The binder covers one face of a helix on the target, the loops at either end of it, and the end of a second helix nearby. The first helix offers a greasy strip bordered by glutamines. The loop after it is rich in charge, and the second helix ends in small polar residues followed by a proline. The target is a muconolactone isomerase domain-containing protein from an unclassified Chloroflexota bacterium, and the binder is a nanobody.

Target sequence: MQFLVLTKAGTTNLPPQVMLQLVRQTFEMVLEKREPRIKQAFSFAGERAGAFIIEAGSAEELSDIVSNLPFSGVVDVSIHALTTTEQALKTIKNAEQRVAQMAPAMGR

Starting nanobody sequence: QVQLQESGGGLVQPGGSLRLSCAASGDVSSIFQMGWYRQSPGKQRELVATIIDNGKTNHVYSVKGRFTISRENAKNAWYLQMNSLKPEDTGVYYCHALLSTGAESWGQGTQVTVSS

Predicted complex (target, then binder):
């Protein structure tokens, strides 16, 4: 399963110097491929935020990956489970079929 | 300031175990995070594991389940228990302290060699 994990600078009582070093440790870990389940990583240009594409077999595995990042305690995290556009199309086609079954009875 | 001294490295066969120790002296109450890094010849020093002042640990994927970082507060000592060692684990292992001020300290390194 793929997940989009968004991170942004959070609220913390840690000094900025400590926070920056935790962020550096995390970026180095990711760039050096020391967590191979992180498939892609991006920094937002002009924002203190980033995104990861992570492959995990469950929400529990995903939580373990994210909590094991050095900066997990100093960033706010939002997690979005992903599906494919192909699967989304199937969902839309099923909805169209249900609506079409209603529409013929209404006026034709 | 904090001074760090590693010990416990050596030569071991694949599948074997070692326990690295890091003794800290000086302003040890200011340590926020202790870490173990390793460096193979010609490569960059890489993070292996960390432990922060609340006891939370992090381990890189390649060592998760095999290595365990821990601390013994009474002795101002931190450990890396290394089990199921592989040739890829060969390198110089460094103890690292990140102080609450943002200052860092490094030990001198201890050699770990895993070969048959």
């Amino acid at each position: 399963m793929q997940f989009l994990v968004l991170t942004k600078a959070g609220t913390t009582n840690l000094p900025p110097q400590v926070m920056l070093q935790l962020v550096r440790q995390t970026f180095e870990m990711v760039l050096e491929k020391r967590e191979p389940r992180i498939k892609q990583a991006f920094s937002f240009a002009g924002e203190r935020a980033g995104a990861f594409i992570i492959e995990a077999g469950s929400a529990e595995e995903l939580s373990d990956i994210v909590s094991n990042l050095p900066f997990s305690g100093v960033v706010d995290v939002s997690i979005h489970a992903l599906t494919t556009t192909e699967q989304a199309l199937k969902t839309i086609k099923n909805a169209e079929q249900r609506v079409a079954q209603m529409a013929p009875a209404m006026g034709r | 300031q904090v001074q760090l001294q590693e010990s416990g490295g050596g030569l071991v066969q694949p599948g074997g175990s070692l326990r690295l120790s890091c003794a800290a002296s000086g302003d040890v109450s200011s340590i926020f995070q202790m870490g173990w890094y390793r460096q193979s010849p010609g490569k960059q020093r890489e993070l292996v594991a960390t432990i922060i002042d609340n006891g939370k640990t992090n381990h890189v994927y390649s060592v998760k389940g095999r290595f365990t970082i821990s601390r013994e507060n009474a002795k101002n000592a931190w450990y890396l228990q290394m089990n199921s060692l592989k040739p890829e684990d060969t390198g110089v292992y460094y103890c690292h302290a990140l102080l609450s001020t943002g200052a860092e300290s490094w030990g001198q390194g201890t050699q770990v060699t895993v070969s048959s």

Residues are numbered sequentially along each chain as shown, not by an antibody numbering scheme. On the target, L14, V18 and L22 form the greasy strip, with Q17, Q21 and Q25 alongside. E32, R34, E35 and R37 make up the charged stretch, and D64, S67, N68, P70 and S72 belong to the second patch.

In the starting model, the nanobody's F32 (CDR1) sat on the greasy strip while its neighbour Q33 hydrogen-bonded to the target's Q25. CDR2 covered the second patch: K56 reached S67 and S72, N58 lay against N68, and H59 met N68 through its backbone. CDR3 ran along Q21, using L98, G102 and E104. Framework residues E46, V60, Y61 and K64 dealt with the charged stretch and D64.

Everything here is computed, structures and outcomes alike: a model's judgement of the interface, not a laboratory assay, decides how each mutation fared. Whether any of these designs truly binds is unknown. Each trial is compared with the baseline, meaning the best design up to that point.

## Trial 1: L99Y and T101N

Both mutations fell in CDR3. In the baseline, L99 lightly touched the target's V18, and T101 made similarly light contact with Q17. The pair swapped a greasy side chain for a larger aromatic one, and a small polar one for an amide.

Predicted binding was weaker, so the baseline stayed as it was. The model could not place the altered complex reliably, which leaves no new contacts to interpret. One possible reason is that the bulkier tyrosine fitted poorly beside V18, but the two changes were never separated.

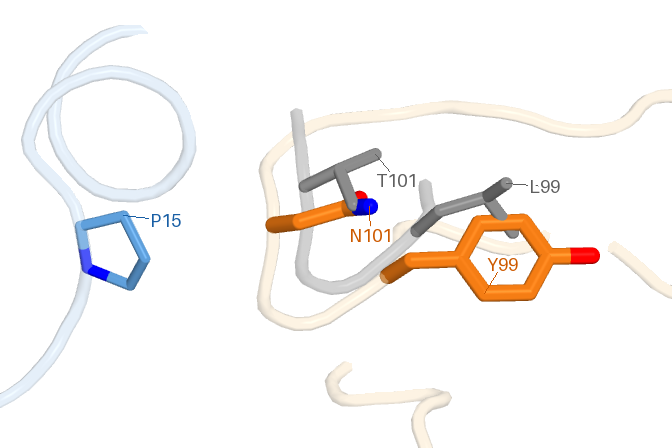
L99Y and T101N in the nanobody, with the old side chains in gray, the new ones in orange and the target's P15 in blue. Dashes in these pictures mark polar contacts in a single prediction; the text counts only contacts that most of the models share.

## Trial 2: E104D

E104, late in CDR3, lay against the target's Q21 and formed a salt bridge with R24. Aspartate keeps the negative charge on a side chain one carbon shorter.

Predicted affinity was about the same, and E104 remained in the baseline. D104 only grazed Q21, and the salt bridge to R24 was gone. The shorter reach probably explains the lost contact. That losing it cost so little suggests the bridge contributed little to the predicted binding.

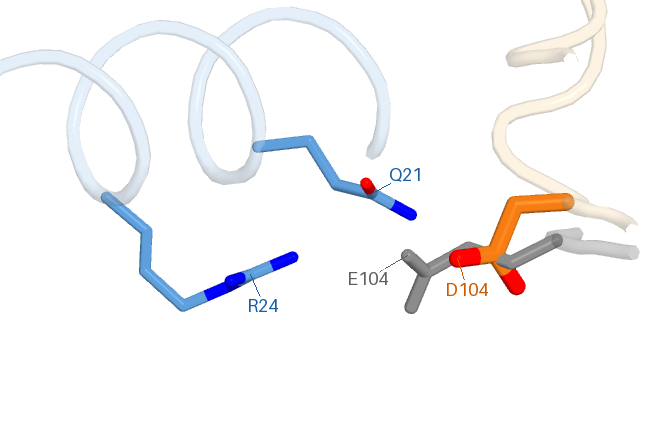
E104D in the nanobody, near the target's Q21 and R24.

## Trial 3: E104T

The same glutamate was replaced again, this time by threonine, which is small, uncharged and unable to form a salt bridge with R24.

Predicted binding was stronger, and E104T was carried forward into the baseline. The contacts do not explain why: T104 touched Q21 only lightly, the bridge to R24 disappeared, and the hydrogen bond from G102's backbone to Q21 was lost as well. The gain came despite a thinner set of contacts, a reminder that counting interactions is not the same as predicting affinity.

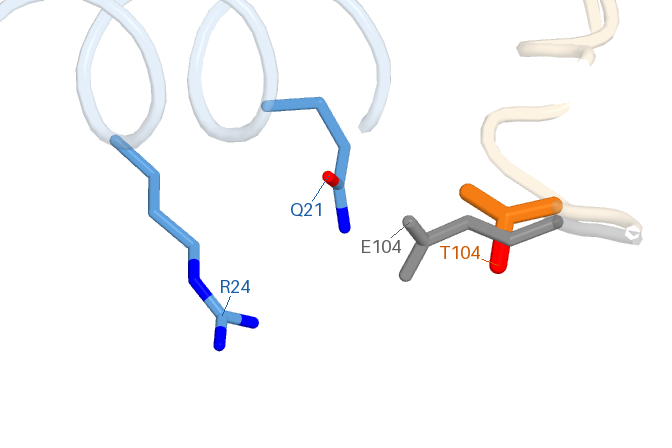
E104T in the nanobody, near the target's Q21 and R24.

## Trial 4: F32I

F32 in CDR1 rested on the target's L14, V18 and L22, the heart of the greasy strip. Isoleucine is also hydrophobic, but it is smaller and has no aromatic ring.

The predicted affinity was much lower, and F32 was kept. No trustworthy placement came out of the model, so I32's contacts cannot be described. The likely reason is that isoleucine is too small to cover the surface the phenyl ring had covered.

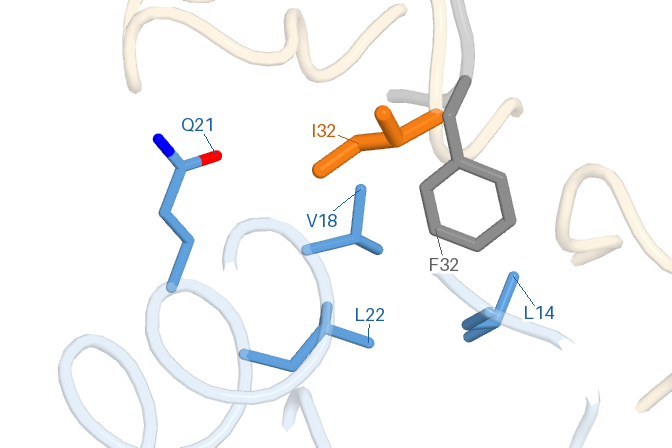
F32I in the nanobody, near the target's L14, V18, Q21 and L22.

## Trial 5: Q33Y and H59N

Q33 in CDR1 hydrogen-bonded to the target's Q25. H59 in CDR2 held N68 through its own backbone rather than its imidazole ring. The first mutation brought in a large aromatic residue, the second a smaller amide.

Predicted binding was much weaker, and neither mutation was kept. The model gave no dependable position for the variant. Replacing Q33's amide with a bulky ring may have disturbed the pairing with Q25, though this trial alone cannot say which mutation did the harm.

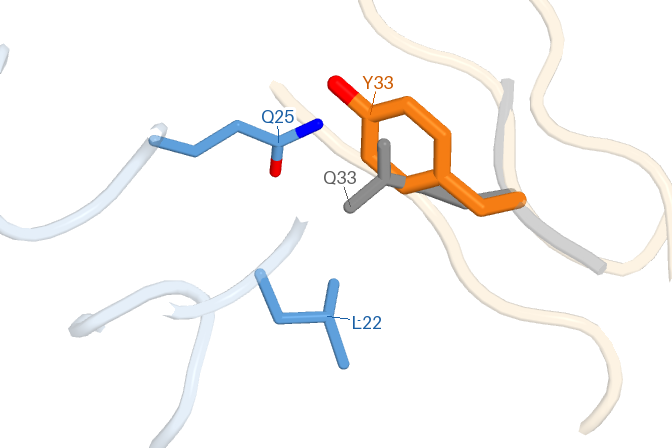
Q33Y in the nanobody, laid onto the earlier design's pose, near the target's L22 and Q25.

## Trial 6: N58H and G102H

In the baseline, the side chain of N58 (CDR2) hydrogen-bonded to the backbone of the target's N68 and lay against both N68 and P70. G102 (CDR3) passed close to Q17, V18 and Q21 with only light contact. Histidine, larger than either residue, went in at both positions.

This pair also scored as a large loss in predicted affinity, and the baseline did not change. With the complex poorly defined, no new contacts can be trusted. Added bulk is a plausible cause, particularly at the glycine, but the blame cannot be divided between the two.

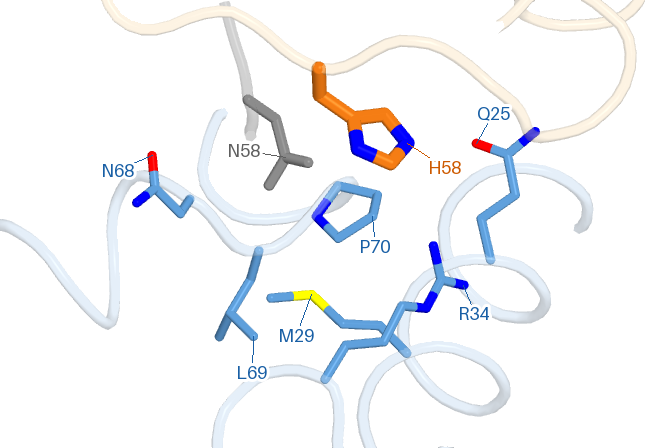
N58H in the nanobody, near the target's Q25, M29, R34, N68, L69 and P70.

## Trial 7: Q33Y

Here the CDR1 mutation from trial 5 was made alone, with H59 left in place. The residue at stake was again Q33 and its hydrogen bond to the target's Q25.

Predicted binding was much weaker once more, and Q33 stayed. Again the model settled on no reliable arrangement. This trial shows that Q33Y is enough by itself to cause a large loss, while the effect of H59N remains unknown. Tyrosine is bulkier than glutamine and lacks its amide, so it probably makes a poor partner for Q25.

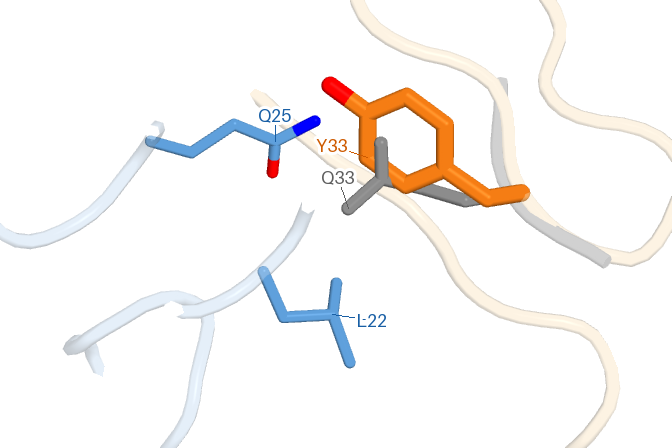
Q33Y in the nanobody, laid onto the earlier design's pose, near the target's L22 and Q25.

## Trial 8: F32R and T101S

F32 was still seated on the target's L14, V18 and L22, and T101 lightly touched Q17 and V18. The trial put a long, positively charged side chain in place of the ring and trimmed the threonine to serine.

Predicted affinity was much lower, and both original residues were retained. The interface was too uncertain to read. A charge facing three greasy side chains is the likeliest problem, although T101S was present too and its share was not measured separately.

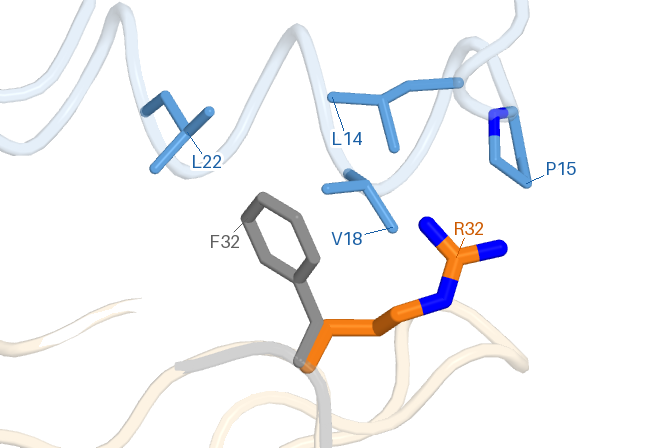
F32R in the nanobody, laid onto the earlier design's pose, near the target's L14, P15, V18 and L22.

## Trial 9: G102N and T104S

Both positions lie in the stretch of CDR3 that runs past the target's Q21. G102 made light contact with Q17, V18 and Q21, and T104, now part of the baseline, brushed Q21. The mutations gave the glycine a side chain and took a methyl group from the threonine.

Predicted binding was much weaker, so G102 and T104 stayed. No contacts could be assigned with confidence. Asparagine may be too large for the space beside the helix, but serine changed at the same time.

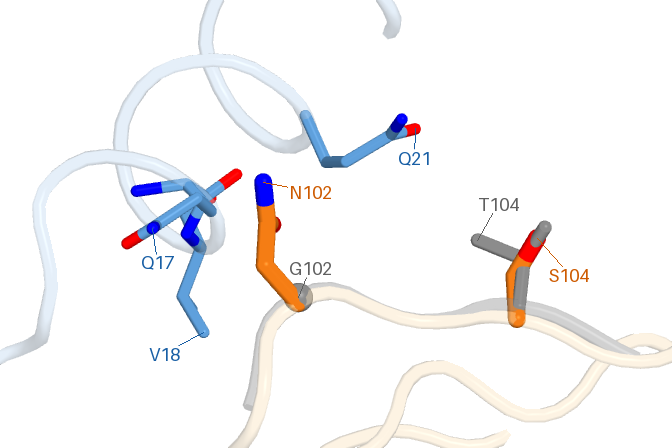
G102N and T104S in the nanobody, laid onto the earlier design's pose, near the target's Q17, V18 and Q21.

## Trial 10: T104S

Serine was next tried at position 104 without any change at G102. The baseline threonine made only light contact with the target's Q21.

Predicted affinity was lower, though the drop was smaller than in trial 9, and T104 was kept. S104 made no lasting contact with the target. Losing the methyl group probably removed what little the side chain offered Q21. Because serine alone did less damage than the pair, G102N probably contributed to the earlier loss.

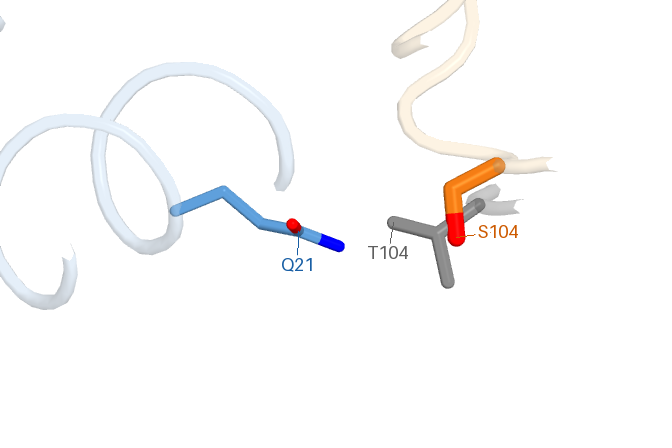
T104S in the nanobody, near the target's Q21.

## Trial 11: L98P

L98, near the start of CDR3, lay against the target's Q21. Proline is smaller and more rigid, and it restricts the shapes a loop can take.

Predicted binding was much weaker, and L98 stayed in the baseline. The model could not fix the variant's position, so nothing can be said about what P98 touched. The probable reason is that proline's rigidity upset the loop, with the loss of leucine's bulk against Q21 as a possible second factor.

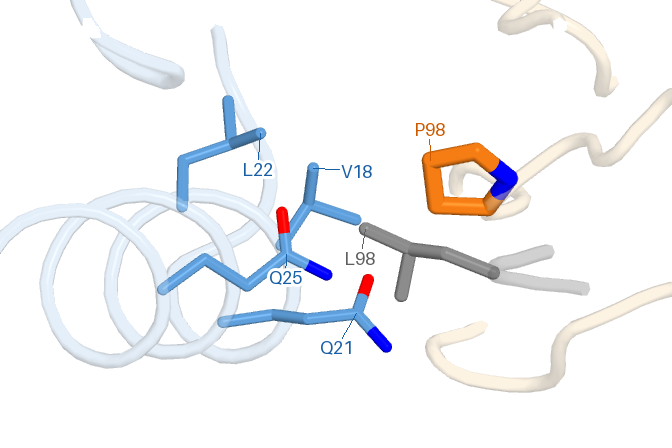
L98P in the nanobody, near the target's V18, Q21, L22 and Q25.

## Trial 12: N54D and T104E

N54 in CDR2 had no lasting contact with the target, while T104 lightly touched Q21. One mutation added a negative charge in CDR2, and the other put back the glutamate of the starting design.

Predicted affinity was lower, and the baseline kept N54 and T104. E104 again lay on Q21 and bridged to R24, and G102's backbone regained its hydrogen bond to Q21. In CDR2, however, N58 lost its hydrogen bond to N68's backbone and its packing on P70. Those losses may have outweighed the gains, but the trial does not show which mutation caused them.

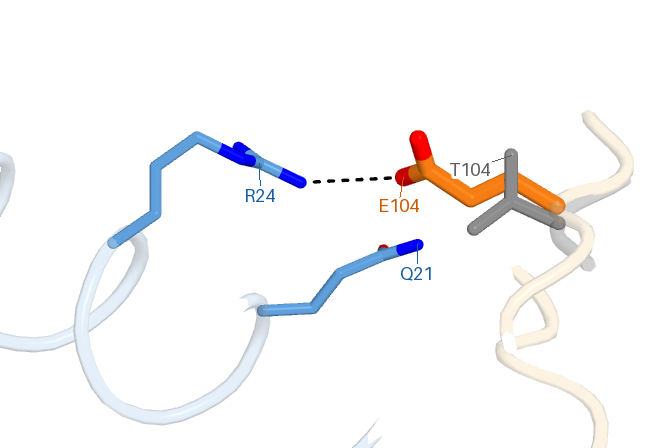
T104E in the nanobody, near the target's Q21 and R24.

## Trial 13: F32Y and T57R

F32 covered the target's L14, V18 and L22, and T57 in CDR2 just reached N68. Tyrosine retains the aromatic ring and adds a hydroxyl, while arginine is much longer than threonine and carries a positive charge.

Predicted binding was weaker, and both mutations were dropped. Y32 held the same three greasy residues, and R57 still made only light contact with N68. The visible damage was at N58, which lost its hydrogen bond to N68's backbone and its packing on P70. Arginine's bulk next door might be responsible, but the two changes were not tested apart.

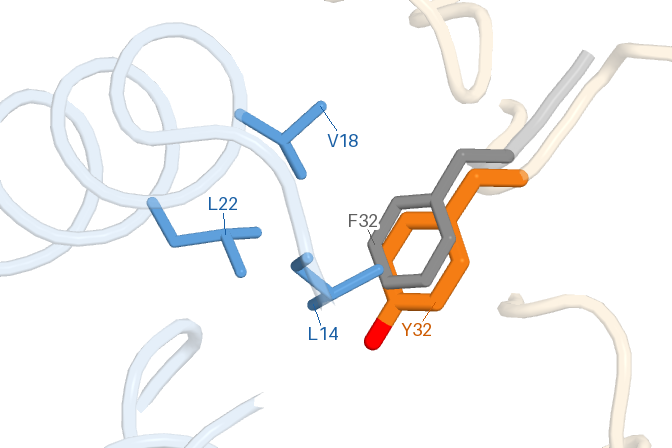
F32Y in the nanobody, near the target's L14, V18 and L22.

## Trial 14: H59S and S100L

H59 used its backbone to hydrogen-bond to the target's N68, and S100 in CDR3 lightly touched P15 and V18. The mutations shrank the first side chain and made the second larger and greasier.

Predicted affinity was higher, and H59S and S100L both joined the baseline. S59 kept the backbone hydrogen bond to N68, as one might expect of a contact that does not use the side chain. L100 extended its light contact to L14, where a hydrophobic residue is in suitable company. N58's hydrogen bond to N68's backbone was lost, and the credit for the gain cannot be split between the two mutations.

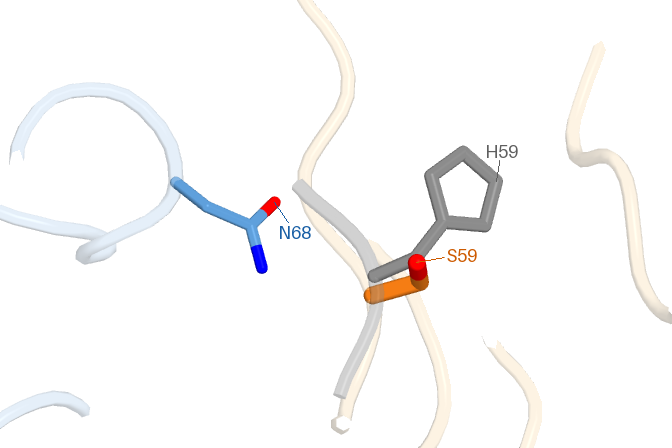
H59S in the nanobody, near the target's N68.

## Trial 15: K56N and G102V

K56 in CDR2 used its long side chain to hydrogen-bond to S72 and to the backbone of S67 on the target. G102 lightly touched Q17, V18 and Q21. Asparagine is shorter and uncharged, and valine adds a branched side chain where there had been none.

The result was much weaker predicted binding, so K56 and G102 remained. The modelled complex was not reliable enough to show new contacts. Asparagine may be too short to reach both serines, and valine may crowd the helix; either or both could account for the loss.

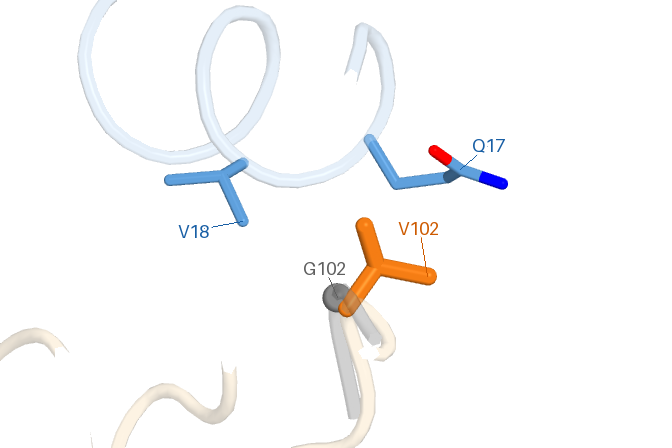
G102V in the nanobody, laid onto the earlier design's pose, near the target's Q17 and V18.

## Trial 16: T104E

Glutamate returned to position 104, this time without a companion mutation and on a baseline that now held S59 and L100. T104 was still only grazing the target's Q21.

Predicted binding was weaker, and T104 stayed. E104 hydrogen-bonded to Q21, lay against it and bridged to R24, so the contacts looked richer while the prediction worsened. They offer no explanation, but the result agrees with trial 3, where the opposite change helped.

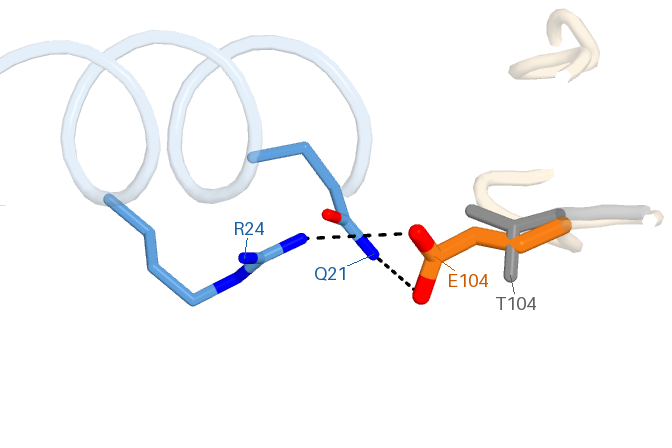
T104E in the nanobody, near the target's Q21 and R24.

## Trial 17: N58I

By this point the baseline's N58 lay against the target's N68 but no longer hydrogen-bonded to its backbone. Isoleucine replaced the polar amide with a branched, hydrophobic side chain.

Predicted affinity was higher, and N58I entered the baseline. I58 lay against both N68 and P70. A greasy side chain probably suits the proline better than an amide that had already lost its hydrogen bond.

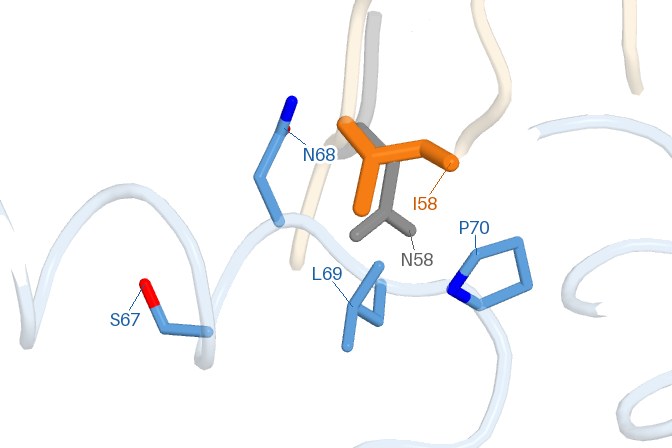
N58I in the nanobody, near the target's S67, N68, L69 and P70.

## The final design

The best design carries four mutations relative to the start: E104T, H59S, S100L and N58I. Its predicted affinity is far higher than that of the starting nanobody, and the model places its interface with confidence.

Final nanobody sequence: QVQLQESGGGLVQPGGSLRLSCAASGDVSSIFQMGWYRQSPGKQRELVATIIDNGKTISVYSVKGRFTISRENAKNAWYLQMNSLKPEDTGVYYCHALLLTGATSWGQGTQVTVSS

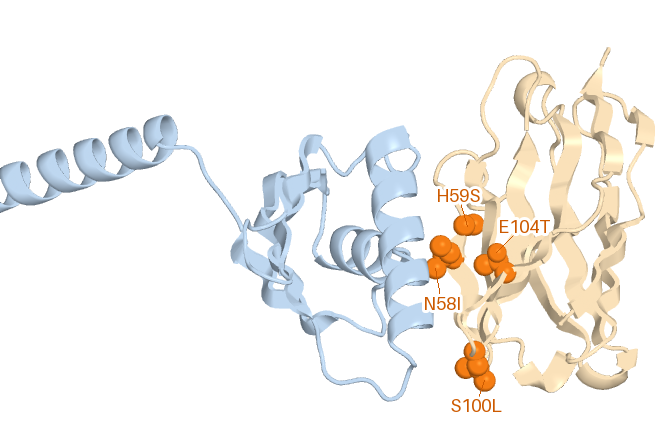
The whole final complex, with the target in pale blue, the nanobody in pale orange and the side chains that differ from the start as orange spheres.

## What this target wants from a binder

The predictions favor a large aromatic residue at position 32, over the target's L14, V18 and L22. Isoleucine lost heavily there, as did arginine alongside another change. Tyrosine kept the contacts but came with T57R in a weaker design, so phenylalanine is the safer choice. Next to it, glutamine at 33 suits Q25, and tyrosine should be avoided.

In CDR2, position 58 favors a hydrophobic side chain against N68 and P70. Histidine appeared there only in a poor pair. Position 59 tolerates serine, since its contact with N68 runs through the backbone. K56 looks worth keeping for its reach to S67 and S72, although its one replacement was tested together with G102V.

In CDR3, leucine at 98 is favored over proline. Position 102 seems to want glycine: histidine, asparagine and valine all accompanied large losses, though always with a partner mutation. At 104, threonine did better than glutamate or serine, and a salt bridge to R24 is not worth pursuing for its own sake. Leucine at 100 is promising near L14, P15 and V18, but its benefit was never separated from that of H59S.

The framework contacts also deserve protection, though no trial tested them: E46 pairs with the target's R34, K64 pairs with D64, and V60 and Y61 pack around the charged loop.